User: What surface of Stage V sporulation protein G, from Bacillota, does this nanobody cover?

Target: MEFKAEIKKTFTGPDKLRAVCSVILDDCFLVKNVRVVEGEKGLFVSLPSRRNVKGEWVEHCFPMTKELRAKLSAAVLEAYEAAVQNEAAAVS

Starting nanobody: QVQLQESGGGLVQPGGSLRLSCAASGSIASFDLLGWYRQDPGKGRELVALIDKDGTTEYAGSVKGRFTISRDNAKNTVYLEMSSLKPEDTAVYYCNALELLDKGYVELFWGQGTQVTVSS

Co-folded model of the target and the binder:
């Protein structure tokens, strides 16, 4: 399964959100609202999610294997780093 | 923390071959994904090749059939065999390693890069 990530917006500031992106699967399926978040242990990639009745975040859709989650995460984080690098180069 | 160091870059004529190596300071067996990326100056990084724990590989369409990624867990080294090189393959090549942690956290390590130049 091929993943292509498109960064929609990057964020700087005190909150944990770093980016919102879309992910295209095999050039034929779009997943919107994938997020890059900085947590206590570093970055993680969050699939579209909602709070449940216990107040916990639950992903609506997600990679079902560790291998697939690694590939999705790699595509998203590479795109995020490229977006941040391009912004830094433009300012510097 | 694992450190990654690329080597094997250089100047080569079109049609030539190079072998890139990426040596890790620690074990690579635990990484979920190992890869090679490349970057032209002023542009973002482009995926070249991936290899997972099971040895399953993926390639960018532009290099498929010409490049081969492999791993040697005993030597903690990732390789990129490049053949039939073209001027558009000119870039700085980076290796990386990704490990998924609990709760979806990711550790991602990059090397320093090695220059590959394909020039007639």
């Amino acid at each position: 399964m091929e993943f292509k990530a498109e960064i929609k917006k990057t964020f700087t500031g005190p909150d944990k959100l770093r980016a919102v992106c879309s992910v295209i699967l095999d050039d034929c399926f779009l997943v919107k609202n994938v997020r890059v978040v900085e947590g206590e242990k570093g970055l993680f990639v969050s699939l579209p999610s909602r709070r449940n009745v216990k107040g916990e975040w639950v992903e609506h859709c997600f990679p079902m294997t560790k291998e697939l989650r690694a590939k999705l995460s790699a595509a998203v984080l590479e795109a995020y780093e490229a977006a941040v690098q391009n912004e830094a180069a433009a300012v510097s | 923390q694992v450190q990654l160091q690329e080597s094997g870059g250089g100047l080569v004529q079109p049609g030539g071959s190079l072998r890139l190596s990426c040596a890790a300071s620690g074990s690579i067996a635990s990484f979920d994904l190992l890869g090679w990326y490349r970057q032209d100056p002023g542009k973002g990084r482009e995926l070249v090749a991936l290899i997972d724990k099971d040895g399953t590989t993926e390639y960018a369409g532009s290099v498929k059939g010409r490049f081969t990624i492999s791993r040697d867990n005993a030597k903690n080294t990732v390789y990129l065999e490049m053949s039939s090189l073209k001027p558009e393959d000119t870039a700085v090549y980076y290796c990386n390693a990704l490990e998924l942690l609990d709760k979806g956290y990711v550790e991602l390590f990059w090397g320093q890069g090695t220059q590959v130049t394909v020039s007639s």

Model: It covers a target helix from K66 to E81, where charged residues surround small ones such as A70 and A74, and a neighboring loop and strand from G39 to F44. Numbering runs sequentially along each chain, not by an antibody scheme. Every structure and outcome here is computed, not measured.

User: What does L108M do?

Model: L108M is predicted to be helpful. In CDR3, leucine only grazes target L77 and E81, whereas methionine settles against L77, perhaps through its longer reach. This variant becomes the template, the best design so far, on which substitutions are made.

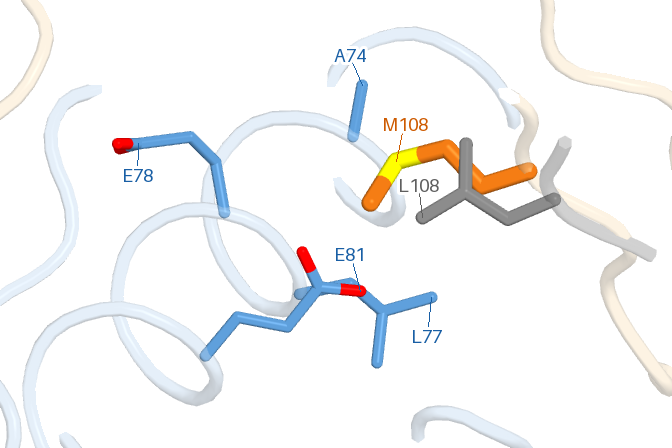
L108M near target L77 and E81, with the old side chain gray, the new one orange and target residues blue. Throughout, dashed lines are the polar contacts of just the one model drawn; the text counts only contacts that most of the models share.

User: And E58K+Y59F+Y105F?

Model: Predicted affinity is far lower, so the template stays. Binder E58 normally forms a salt bridge with target K71, Y105 lies on the target loop and hydrogen-bonds to its E40 backbone, and Y59 has no stable contact. The variant cannot be placed reliably, so repulsion from K71 is only a possibility.

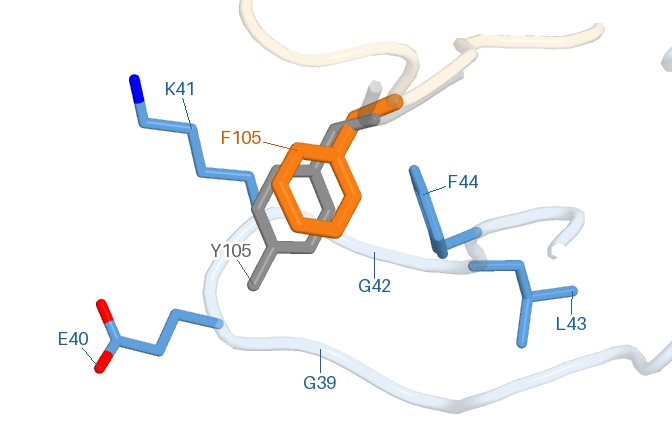
Y105F beside target G39 to F44.

User: What about D32P+L98I+Y105T?

Model: The calculation strongly disfavors it. In the template, D32 pairs with target K66, L98 rests on target A70, S73 and A74, and Y105 covers the loop. With all three changed and no dependable complex, none can be singled out.

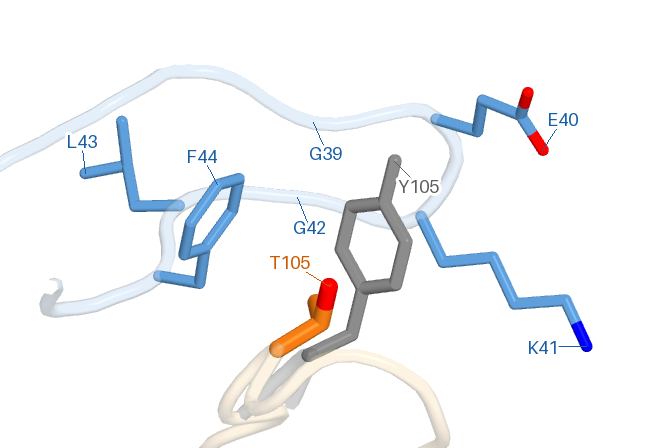
Y105T with target G39 to F44.

User: What happens with Y105S alone?

Model: It is predicted to bind more weakly. Serine retains contact with target K41 but loses G39, G42, F44 and the hydrogen bond to E40, suggesting it is too small to cover this patch.

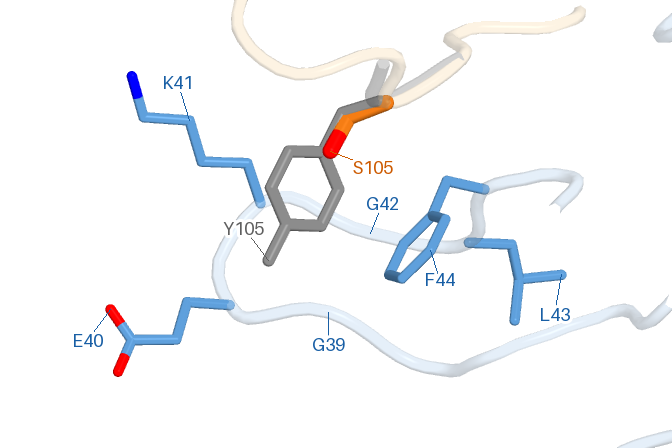
Y105S alongside target G39 to F44.

User: How does D32F+D52N+Y105F fare?

Model: It is predicted to be harmful. It removes the charge that pairs with target K66 and the hydroxyl available to target E40, while binder D52 only brushes target E67 to begin with. The variant's placement is uncertain, leaving the cause open.

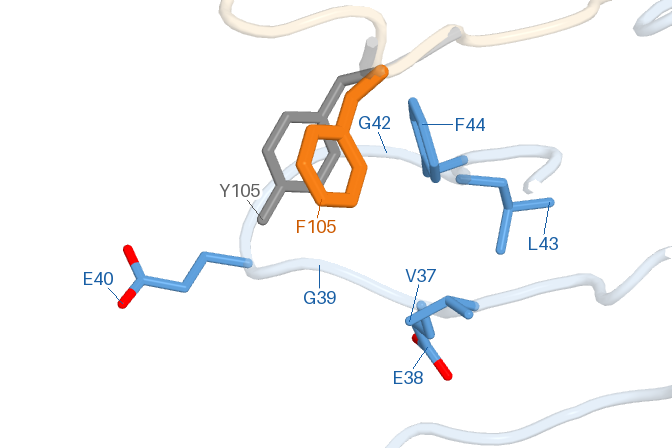
Y105F near target G39, E40, G42 and F44.

User: And D52Y+T56N?

Model: Predicted affinity is higher, and both substitutions enter the template. In CDR2, tyrosine lies against target E67, which aspartate scarcely reaches, and position 56 has no stable contact either way. Binder L50 and V106 also gain contacts with target K71 and S73, respectively, though binder E58 nears the like-charged target E2. Replacing an acid beside E67 with a ring plausibly helps, but this round does not isolate it.

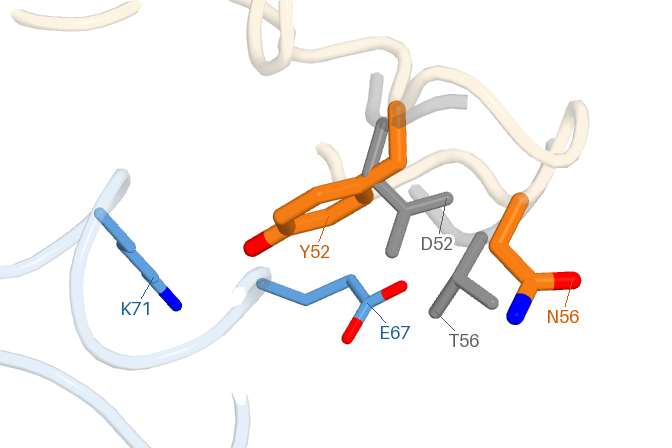
D52Y+T56N with target E67 and K71.

User: What does D32R+Y52F+G104E do?

Model: It is predicted to bind much worse. Binder R32 bridges to target E67 but puts a positive charge beside K66, the aspartate's former partner. F52 touches target E67 and K71, and E104 meets target R69, whereas glycine skims target F44 and V45. The charge reversal may contribute, as may binder V106 losing target S73.

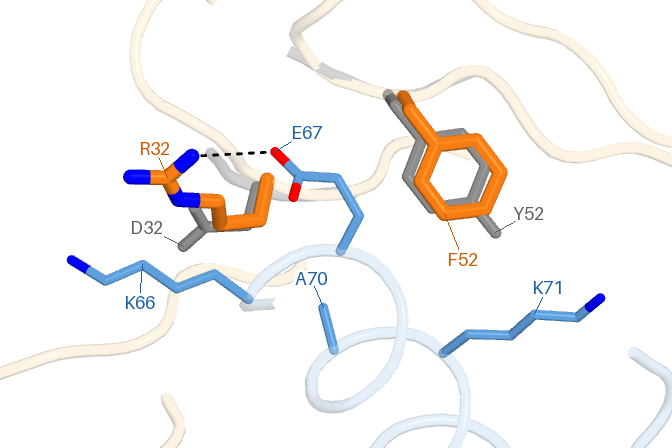
D32R+Y52F among target K66, E67, A70 and K71.

User: How about L50F+Y105W+V106Y?

Model: That is predicted to be very harmful. Template L50 touches target K71, Y105 covers the loop, and V106 bonds backbone to backbone with target L43 while touching S73 and L77. Three larger side chains may crowd these sites, but no trustworthy arrangement emerges to show it.

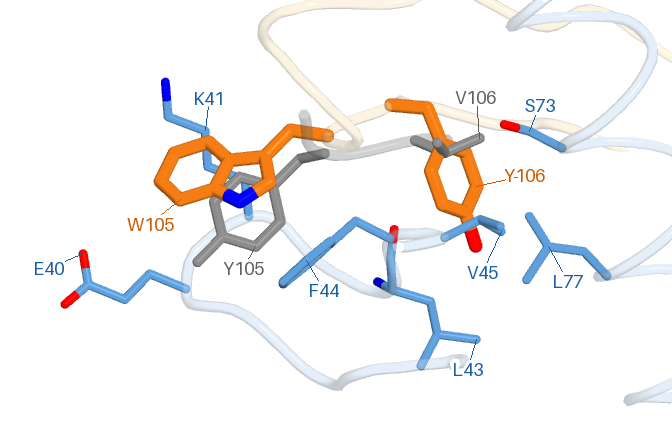
Y105W+V106Y near target L43, F44, S73 and L77.

User: And Y52K+Y105K?

Model: Predicted affinity is much lower. Lysines replace the rings resting on target E67 and the target loop. Lost aromatic packing could be responsible, though the new contacts cannot be modelled with confidence.

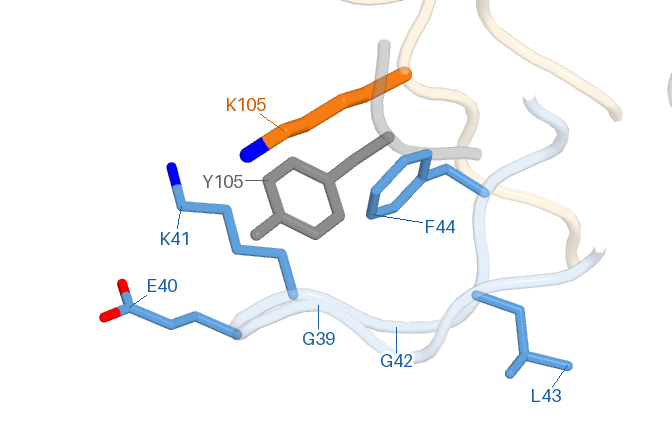
Y105K beside target G39 to F44.

User: What does Y105L do by itself?

Model: It is disfavored by the calculation. Leucine contacts target K41, G42, L43 and F44 but gives up G39 and the hydrogen bond to E40, which may explain the cost.

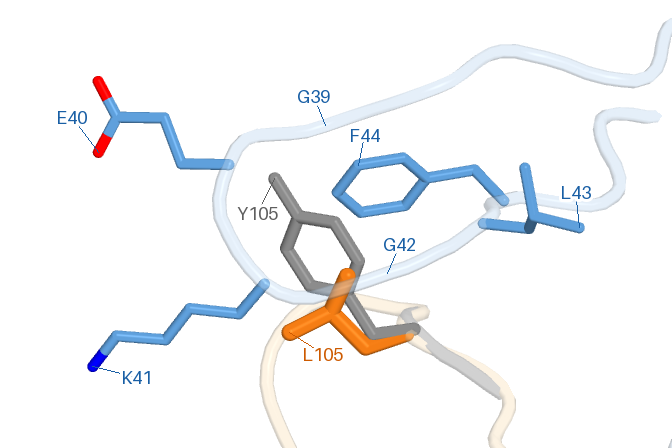
Y105L with target G39 to F44.

User: What about D54S+E99R+K103R?

Model: It is predicted to bind more tightly and becomes the template. Binder D54 sits close to the similarly negative target E67, whereas serine hydrogen-bonds to it. Position 99 still lacks a stable contact, and R103 just reaches target F44. Relief of repulsion is a likely reason, although the three are not separated.

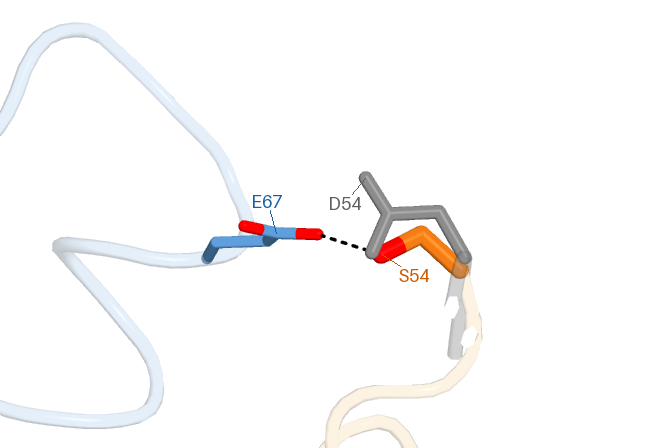
D54S next to target E67.

User: And D32I+L50R+L98F?

Model: The set is predicted to be harmless but no improvement, so the template stays. I32 trades the salt bridge for packing on target K66, E67 and A70, R50 loosens contact with target K71, and F98 adds target L77. These gains and losses, with others nearby, may cancel.

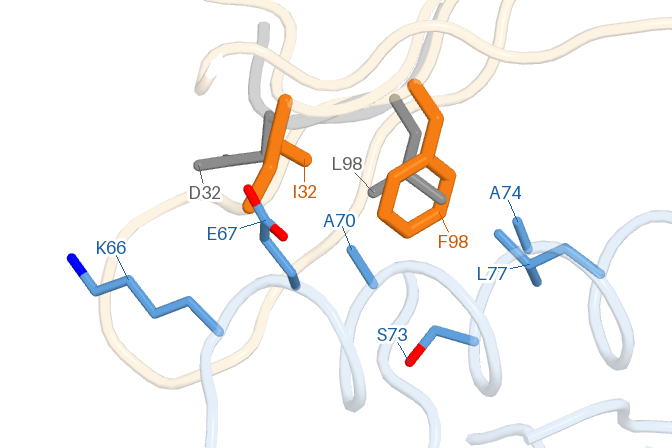
L98F+D32I along target K66, E67, A70, S73, A74 and L77.

User: How does L33H fare?

Model: It is predicted to bind worse. Both side chains reach from CDR1 to target A70, and binder R45 and M108 even gain contacts, so the contacts do not explain the result. Polar histidine may suit alanine's methyl group less well.

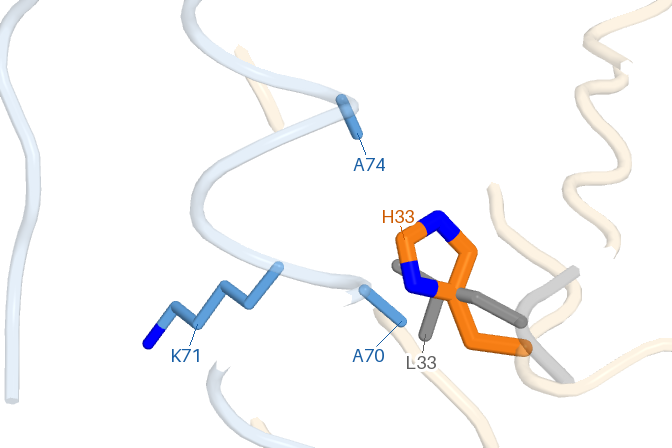
L33H near target A70, K71 and A74.

User: What of L50E+Y105M?

Model: The pair is heavily disfavored by the calculation. E50 turns packing on target K71 into a salt bridge, while M105 keeps target K41, G42 and F44 but loses G39 and the E40 hydrogen bond. The new charge pair apparently cannot offset what is lost at one or both sites.

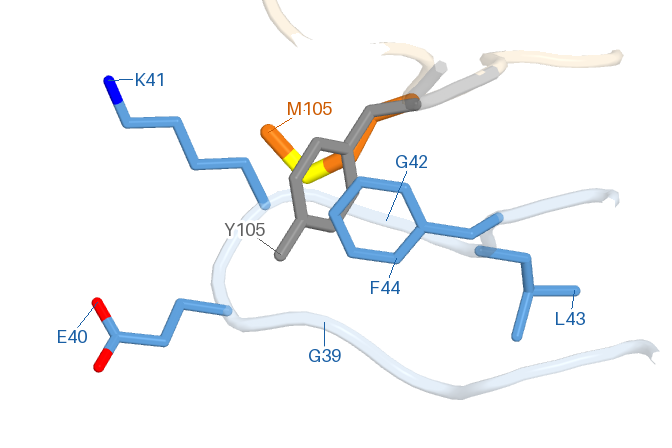
Y105M alongside target G39 to F44.

User: And L100M+Y105L+E107Q?

Model: It is predicted to bind better, and all three join the template. M100 keeps leucine's contacts with target K66, R69 and A70. L105 loses the E40 hydrogen bond but covers target G39 and K41 through F44. Q107 hydrogen-bonds to the target K41 backbone, where glutamate has no stable contact. Since Y105L alone is disfavored on an earlier template, its surroundings probably compensate.

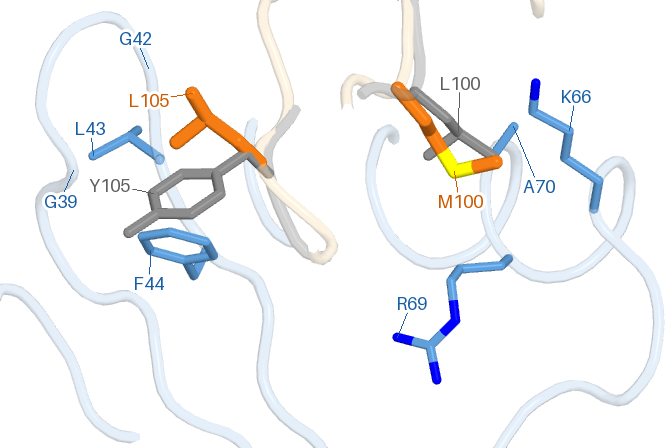
Y105L+L100M with target G39, L43, F44, K66, R69 and A70.

User: What does Y52Q+L98F+M100W do?

Model: It is predicted to bind far more weakly. It removes the ring on target E67 and enlarges two side chains that share target A70. Crowding is conceivable, but the variant has no reliable placement, and L98F is tolerated in another combination.

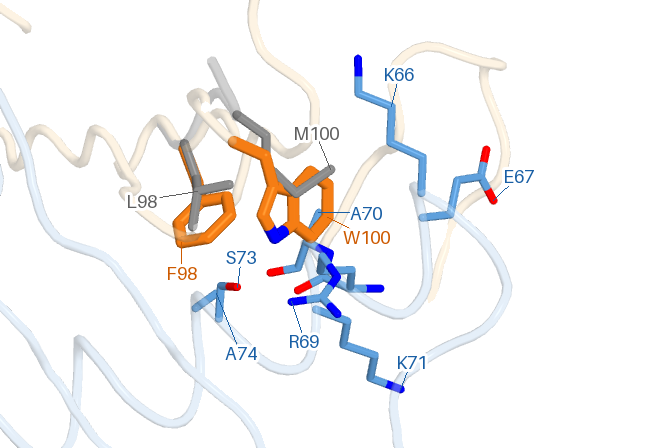
M100W+L98F laid onto the earlier design's pose, near target K66, R69, A70, S73 and A74.

User: Which design is best overall?

Model: The one carrying D52Y+D54S+T56N+E99R+L100M+K103R+Y105L+E107Q+M108, with that methionine coming from L108M. It is predicted to bind far better than the start, with a confidently modelled interface.

Final nanobody: QVQLQESGGGLVQPGGSLRLSCAASGSIASFDLLGWYRQDPGKGRELVALIYKSGNTEYAGSVKGRFTISRDNAKNTVYLEMSSLKPEDTAVYYCNALRMLDRGLVQMFWGQGTQVTVSS

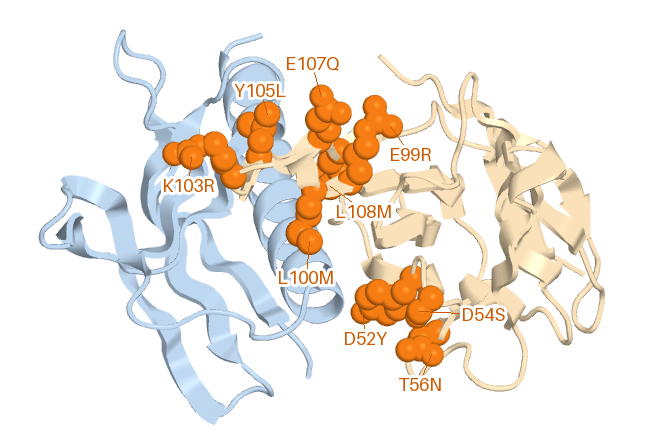
The whole final complex, target pale blue and binder pale orange, with side chains that differ from the start as orange spheres.

User: What does this target want from a binder?

Model: The predictions favor nonpolar, moderately sized side chains along the target helix: binder L33, L98 and M100 around target A70, and V106 and M108 at target L77. Around them, binder D32 and E58 pair with target K66 and K71, L50 leans on K71, and framework Y37 and W110 meet target E78, with W110 also bonding to E81.

Near target E67, they favor uncharged partners over acids, with Y52 packing and S54 and N56 hydrogen-bonding. The target loop and strand offer backbone hydrogen bonds to binder V106 and Q107, and suit a sizeable residue at binder position 105: tyrosine, or leucine when accompanied by M100 and Q107.

They disfavor serine at 105, leucine there as a lone substitution, and histidine at 33. Reversing the binder's charge at 32 or 58, or enlarging several contact residues at once, also looks risky, though that evidence comes only from combined substitutions.